The target is an LprI-like N-terminal domain-containing protein from Pseudomonadaceae, named for its resemblance to the lysozyme inhibitor LprI; the sequence here may be a single domain of it. The site is a helical surface that mixes charged, polar and hydrophobic side chains.

Target sequence: MTMPTLYKYLSLVFLPLTAWADYDMQYQACLDASGAINNASVAGCAEGVSEAAKKEMNRVYQQLFLKLQEGAPQDAQQLEATQKAWLIYRNSQCDLQGKHVGSPMYYTCPMQLNIQRVEELKFLLENGD

Starting design, a 73-residue minibinder: DEEEESLEEVYKEMLALSNEDPEVKEKVENQLSEEEVREIFLEMVEVAEESGVSDSNFKIKLKSGFKPAILNQ

This is the structural model for those sequences.
């Protein structure tokens, strides 16, 4: 019995949306608890979610680096280089958004990029050798 | 075969090595408090212990993750 191609692709879609939904729920819950949506509450709530994402990013990065170091040391060096380049990109991109879109972007841009990087690193950790 | 280093000695060694990277040095000296840097180090110790690497690899694990973790702040 063969399943329709559409059902196969539906299963794949749920995985990425679940990760974003968890961080988005944390951010929205923080805004709701603050009682007002303004620059201060956005900055505080985005910083909190961004801190959670950064901690997870460091955890996943460290696990991935050690896995690569033991099995493929040149790839561990490549990972370190990609992470350093990504950090430069995040900071430069978010500075541009803060300057040209608006000051809340100094907080929400890093939050969004940190969440995305966590998923990228988890993909390598979970689907690599 | 060598004497085990205390966590405090490993921490000081990582701070000394981080001074060789200008971006890490800037973060440690001008953007983060000493308490924040120490907290990052202790979180990394927890991850290293959870990963189950041998004691001989523990120091390498901490040194490899410290610079990116500081820069991530």
């Amino acid at each position: 019995m063969t399943m329709p191609t559409l059902y196969k692709y539906l299963s794949l879609v749920f995985l990425p949306l679940t990760a974003w939904a968890d961080y988005d729920m944390q951010y929205q819950a923080c805004l709701d608890a603050s009682g007002a949506i303004n620059n201060a509450s956005v900055a505080g709530c985005a910083e909190g979610v961004s801190e959670a994402a950064k901690k997870e990013m460091n955890r996943v990065y460290q696990q991935l680096f050690l896995k690569l170091q033991e099995g493929a040391p040149q790839d561990a060096q490549q990972l370190e280089a990609t992470q350093k380049a990504w950090l430069i990109y995040r900071n430069s991109q978010c500075d541009l958004q803060g300057k040209h879109v608006g000051s809340p972007m100094y907080y929400t841009c890093p939050m969004q990029l940190n969440i995305q990087r966590v998923e990228e690193l988890k993909f390598l950790l979970e689907n690599g050798d | 075969d060598e004497e085990e280093e205390s966590l405090e000695e490993v921490y000081k060694e990582m701070l000394a090595l981080s001074n060789e990277d200008p971006e890490v040095k800037e973060k440690v000296e001008n953007q983060l408090s000493e308490e924040e840097v120490r907290e990052i180090f202790l979180e990394m110790v927890e991850v290293a212990e959870e990963s189950g690497v041998s004691d001989s690899n523990f120091k390498i694990k901490l040194k490899s993750g410290f610079k990116p973790a500081i820069l991530n702040q």

Every structure and effect described here is computed from a prediction of the interface, and none is measured.

The starting binder meets the target mainly through helices 3 and 4. From helix 3, V47 lies against target R59 and Q62, and E50 forms a salt bridge with R59. Binder V53, in a loop, and K61, in helix 4, both rest on target L66. Further along helix 4, S64, P68 and L71 meet target F65, Y61 and L87, respectively. Changes are always to the binder, and each trial is made on the running best and compared with it.

Trial 1, A48E/L71V/N72G, is predicted to impair binding. In the starting design, binder N72 sits against target K54, M57 and L87 and hydrogen-bonds to N58 and R90, while binder A48 only grazes target Q62. Glycine removes the well-connected asparagine side chain, and valine shortens its neighbor. Either could be costly, but the variant cannot be placed reliably on the target, and the three changes cannot be separated.

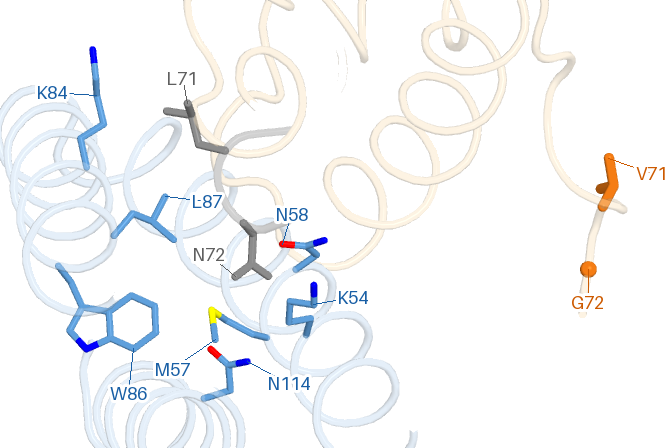
N72G and L71V are overlaid on the earlier pose near target K54, M57, N58 and L87, with old side chains gray, new ones orange and target residues blue. These views use one predicted model apiece and draw its polar contacts as dashes; only those that persist from model to model count as bonds in the text.

Trial 2, A48V/P68D/Q73K, gives a poorer predicted binder. Binder P68 originally leans on target Y61, and the terminal Q73 hydrogen-bonds through the backbone to target K54. Aspartate may be a poor substitute for a nonpolar ring beside Y61, although the combined changes and an uncertain binding mode leave the cause open.

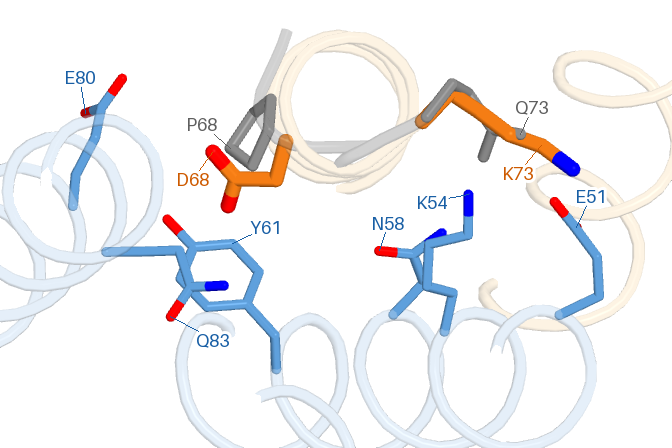
P68D and Q73K are overlaid on the earlier pose, with target K54, Y61, E80 and Q83.

In trial 3, E13V is disfavored by the calculation. Binder E13 lies in helix 1 and has no consistent contact with the target, and the variant has no dependable pose. The contacts do not explain the result.

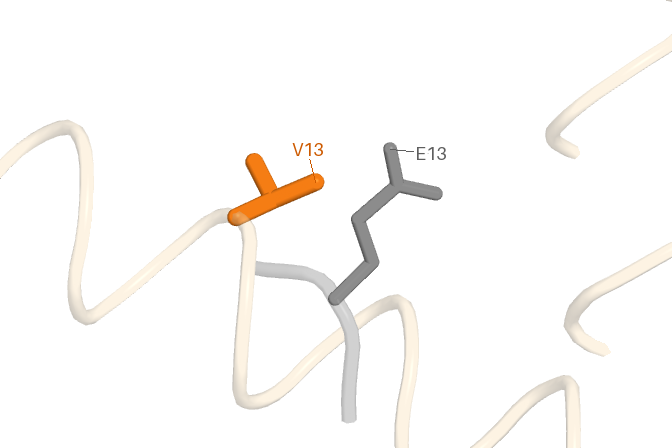
E13V is overlaid on the earlier pose, with no target residue near enough to draw.

Trial 4, D21A, is predicted to be damaging. Binder D21, in a loop, just brushes target K84. Removing a negative charge near that lysine may weaken an attraction, but the variant's placement is too uncertain to tell. The starting design remains the running best.

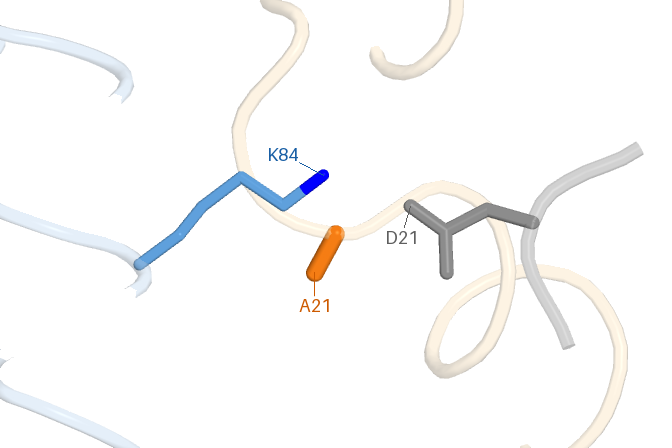
D21A is overlaid on the earlier pose beside target K84.

Trial 5, V53L, is predicted to improve binding. This loop residue rests on target L66 both before and after the change. The longer leucine may fit that hydrophobic partner better in this design, though it gains no new partner. V53L is carried forward.

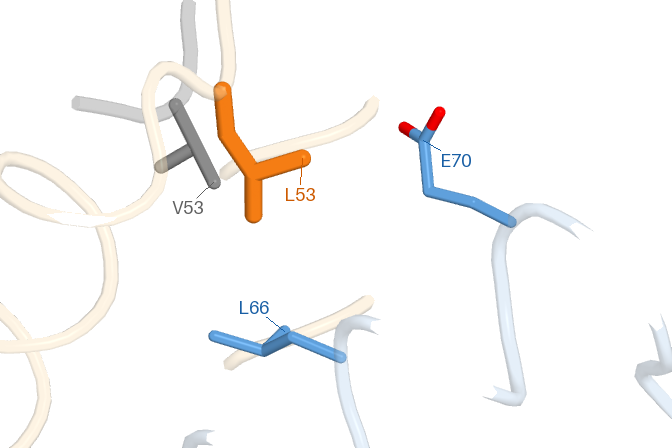
V53L is shown with target L66 and E70.

In trial 6, P68F is predicted to be highly advantageous. Where proline meets only target Y61, phenylalanine also reaches E80, Q83, K84 and L87. The aromatic ring probably fills a space lined by tyrosine, leucine and the carbon portions of the polar side chains, and replacing proline may also steady helix 4. Elsewhere, binder E43 gains a salt bridge to target R59, and binder M44 settles against target N58. P68F joins V53L in the running best.

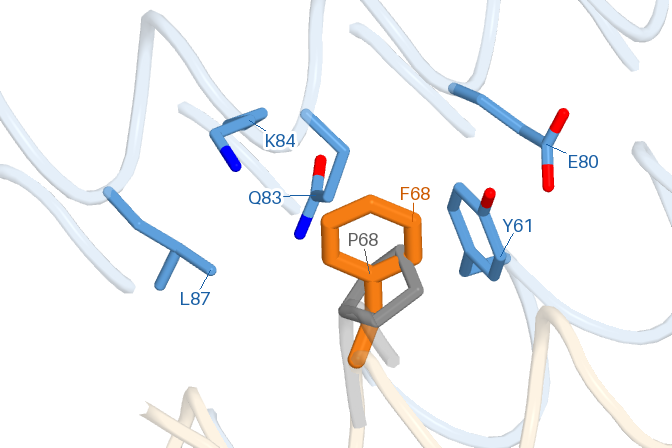
P68F is shown among target Y61, E80, Q83, K84 and L87.

Trial 7, A48V, is predicted to be tolerated, with about the same outcome as the running best. Alanine in helix 3 scarcely reaches target L66, whereas valine lies against both Q62 and L66. Meanwhile, binder E43 trades its salt bridge with target R59 for one with K55. The added contact brings no evident net benefit, and the change is not kept.

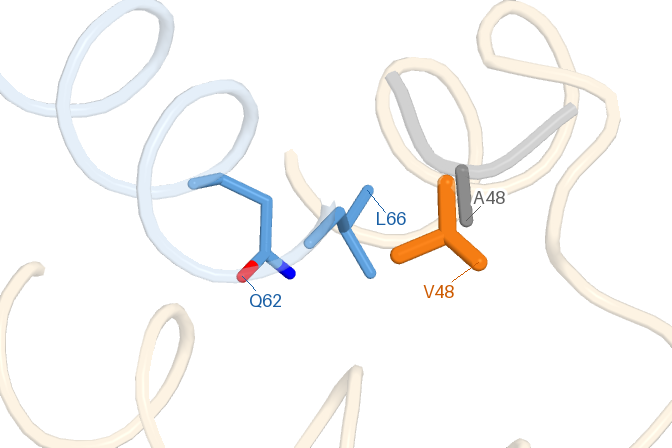
A48V is shown with target Q62 and L66.

Trial 8, S51N, leaves predicted binding essentially unchanged. Serine in helix 3 skims target L66, and asparagine likewise only skims Q63 and L66, which suggests a peripheral position. Binder L53 loses its contact with target L66 at no clear cost. The running best keeps S51.

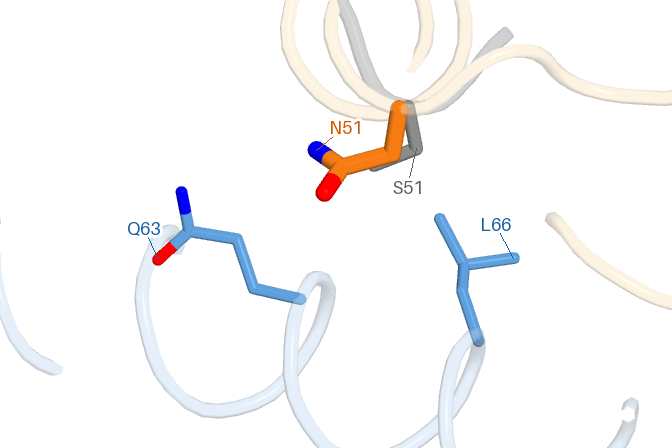
S51N is shown with target Q63 and L66.

In trial 9, A69N is strongly disfavored by the calculation. Alanine in helix 4 sits against target N58, and asparagine keeps that contact and adds a hydrogen bond. However, binder M44 comes away from N58, and binder E43 from target R59. The larger side chain may crowd a close approach and displace helix 3, at a cost the hydrogen bond cannot repay.

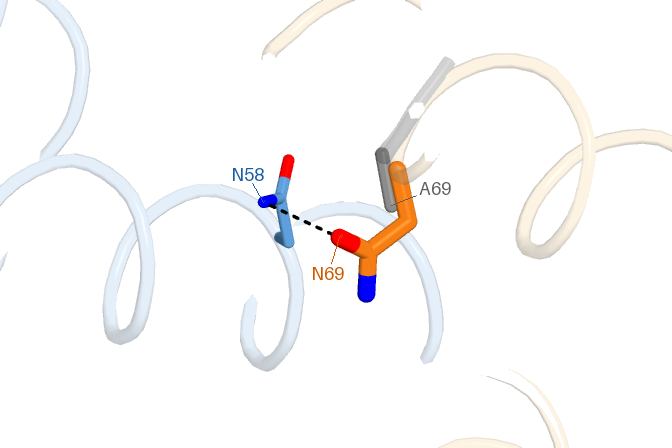
A69N is shown beside target N58.

Trial 10, E43D, is predicted to be roughly neutral. Glutamate in helix 3 lies along target R59 and forms a salt bridge with it, while the shorter aspartate hardly reaches it. Binder L53 also loses contact with target L66. The salt bridge therefore seems to contribute little, as is common for ion pairs exposed to water. E43 stays.

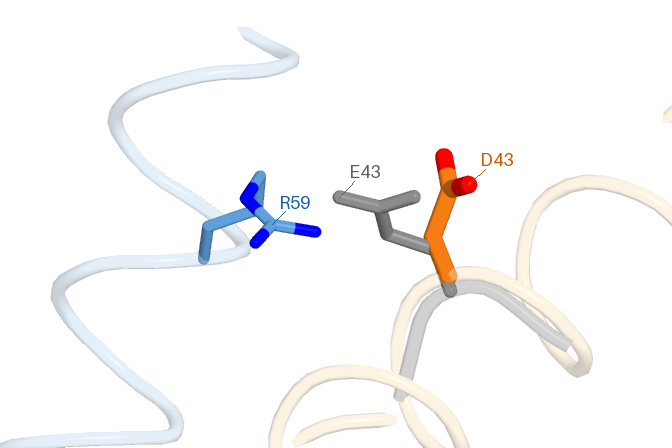
E43D is shown beside target R59.

Trial 11, S64E, is predicted to impair binding severely. In the running best, this helix 4 serine hydrogen-bonds to target Y61 and E80 and rests against F65 and E80. Glutamate keeps the bond to Y61 but loses the one to E80 and brings its own negative charge close to that residue. Repulsion and extra bulk are likely causes. Binder K67 gains a salt bridge to target E80, while binder E43 and E46 lose theirs to target R59.

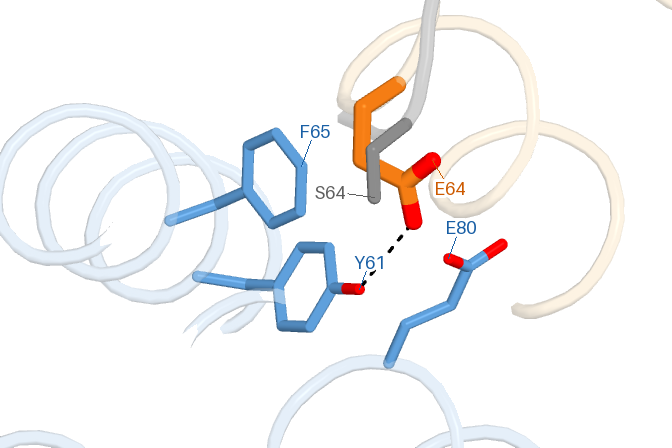
S64E is shown with target Y61, F65 and E80.

Trial 12, V47T/L62Y/A69H, yields a much poorer predicted binder. Binder V47 lies against target R59, Q62 and Q63, and threonine exchanges that packing for a hydrogen bond to Q62. Binder Y62 makes fuller contact than leucine did, reaching target Q62 and L66. Binder H69 still meets target N58, but binder M44 and E43 lose the same contacts as with A69N. This resemblance suggests crowding at position 69, although no single change is isolated.

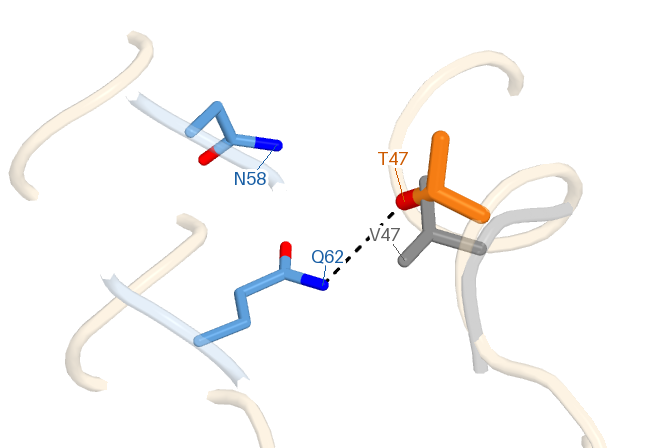
V47T is shown with target N58 and Q62, with the old binder overlaid on the new pose.

In trial 13, F68E is predicted to be damaging. Glutamate retains contact with target Y61 and Q83 but gives up the ring's reach to E80, K84 and L87. A new salt bridge between binder D21 and target K84 does not make up the difference. As in trial 6, this spot appears to suit a large nonpolar side chain.

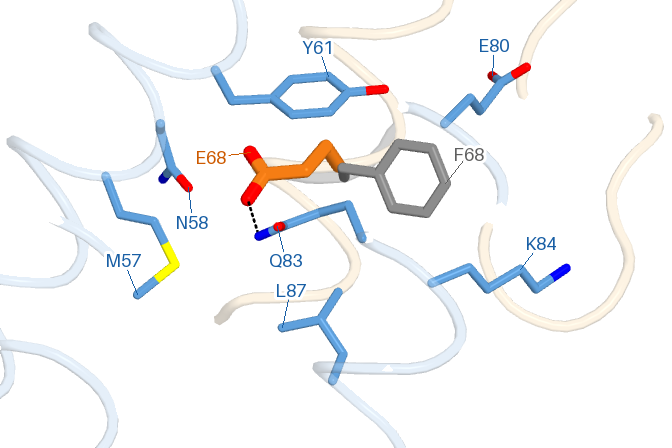
F68E is shown among target Y61, E80, Q83, K84 and L87.

Trial 14, E2F/L53V/K61L, is favored by the calculation. Binder position 2 has no lasting target contact in either form, and position 53 returns to valine while staying on target L66. At position 61, lysine meets only target L66, whereas leucine spans Q62, F65 and L66, and the adjacent binder I60 gains contact with F65. Better coverage of this hydrophobic patch is a plausible reason, but K61L is not tested alone. Salt bridges also shift, from target R59 to K55 and K84. All three changes enter the running best.

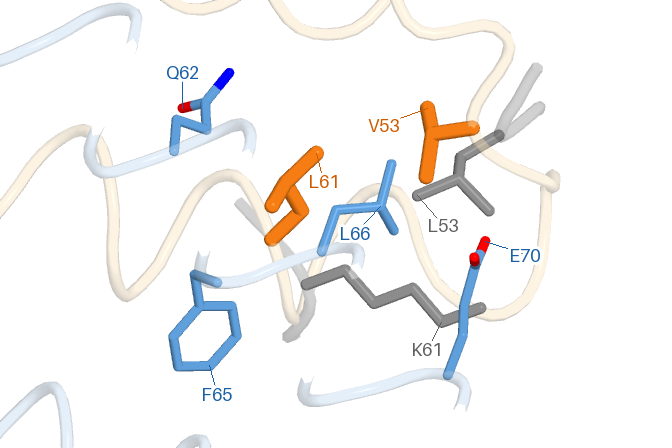
K61L and L53V are shown with target Q62, F65, L66 and E70.

Trial 15, S51N/L61K/F68I, is predicted to impair binding. Binder position 51 remains at the margin. The restored K61 only grazes target F65 and L66, and binder I60 loses F65 and Q69. Isoleucine at 68 reaches just target Y61 and Q83. Since S51N alone was about neutral on an earlier design, thinner packing at 61, 68 or both is the likelier cause.

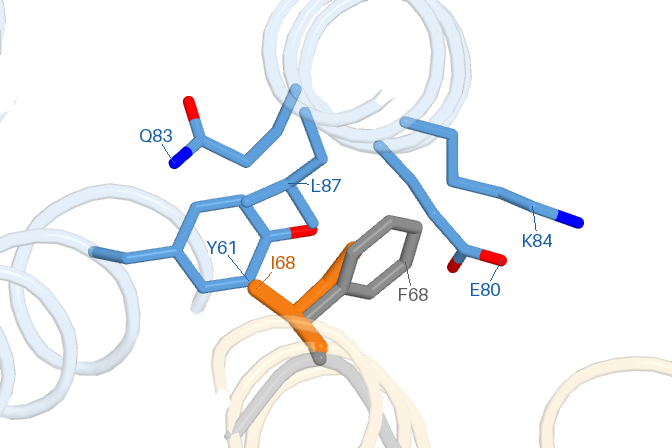
F68I is shown among target Y61, E80, Q83, K84 and L87.

In trial 16, N57Q/L61I/Q73N is predicted to be tolerated, without a clear gain or loss. Isoleucine at 61 keeps leucine's contacts with target Q62, F65 and L66 and adds Q69, although binder I60 slips off F65. Position 57 stays marginal, and position 73 preserves its backbone hydrogen bond to target K54. These conservative changes seem to do the same jobs as the residues they replace, and none is kept.

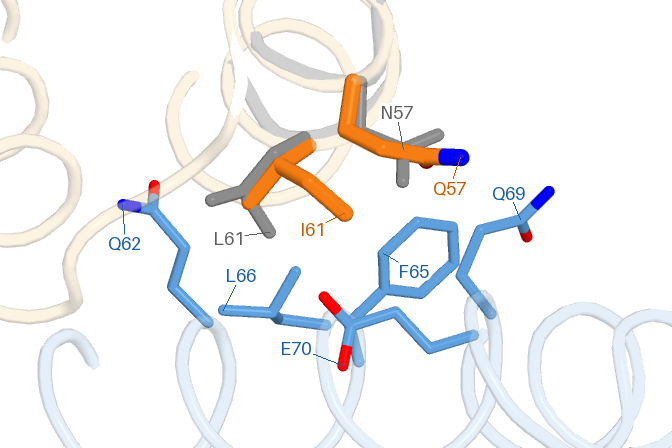
L61I and N57Q are shown with target Q62, F65, L66, Q69 and E70.

Trial 17, A48S, makes a poorer predicted binder. Alanine touches target Q62 only lightly, and serine forms a hydrogen bond to it, so the contacts alone do not explain the decline. Serine's lower helix propensity, or the cost of stripping water from its hydroxyl, may contribute. The latter would fit the tolerance of nonpolar valine in trial 7.

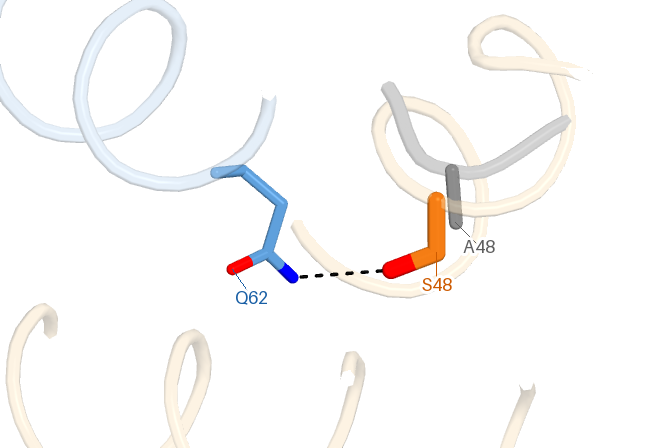
A48S is shown beside target Q62.

Trial 18, S64A, is predicted to be highly damaging. Alanine still rests on target F65 but lacks the hydroxyl that hydrogen-bonds to Y61 and E80. Binder F68 also loses contact with target E80, and binder I60 with F65. Together with S64E, this suggests that the position needs a small side chain able to bond to both polar partners.

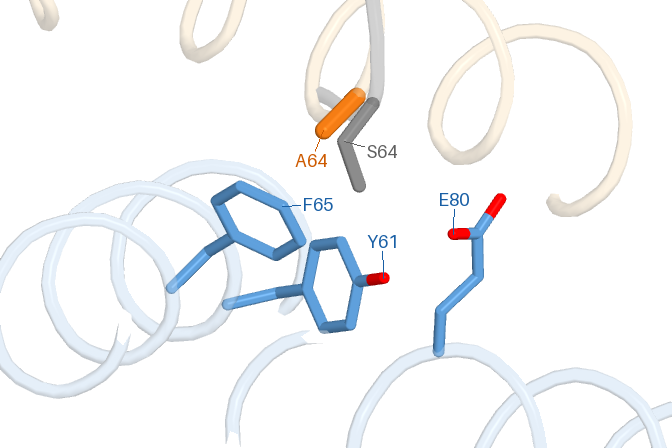
S64A is shown with target Y61, F65 and E80.

The best design overall comes from trial 14 and is a far better predicted binder than the start. It carries E2F/K61L/P68F, with position 53 back at its original valine.

Final sequence: DFEEESLEEVYKEMLALSNEDPEVKEKVENQLSEEEVREIFLEMVEVAEESGVSDSNFKILLKSGFKFAILNQ

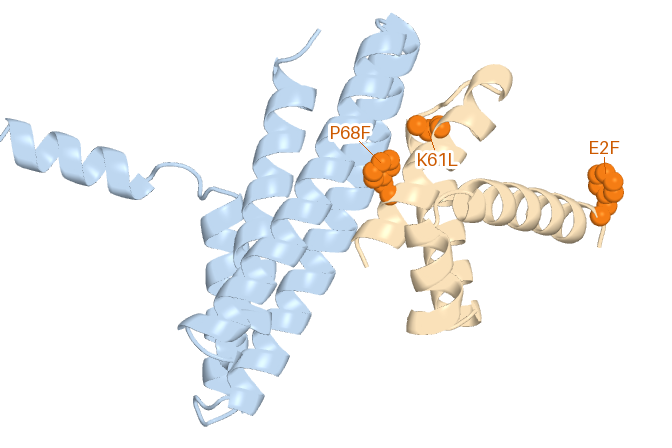
The whole final complex is shown with the target pale blue, the binder pale orange and the side chains that differ from the start as orange spheres.

For this target, the predictions favor an interface carried by binder helix 4. Position 68 does best with a large aromatic ring spanning target Y61, E80, Q83, K84 and L87. Position 64 favors serine, hydrogen-bonded to target Y61 and E80. Leucine or isoleucine at 61 covers target F65 and L66, though that evidence comes from combined changes. Position 69 favors a small residue, alanine, against target N58. Binder V47, L71 and N72 keep their starting contacts in the final model, but their individual importance is untested.

There is more latitude at binder positions 43 and 51, and position 48 accepts alanine or valine. The predictions disfavor proline or a negative charge at 68, an acid or the loss of the hydroxyl at 64, larger polar residues at 69, and serine at 48, as well as E13V and D21A for less clear reasons. Overall, they favor close nonpolar packing around the hydrogen bonds of S64 over extra polar contacts with target N58 or Q62.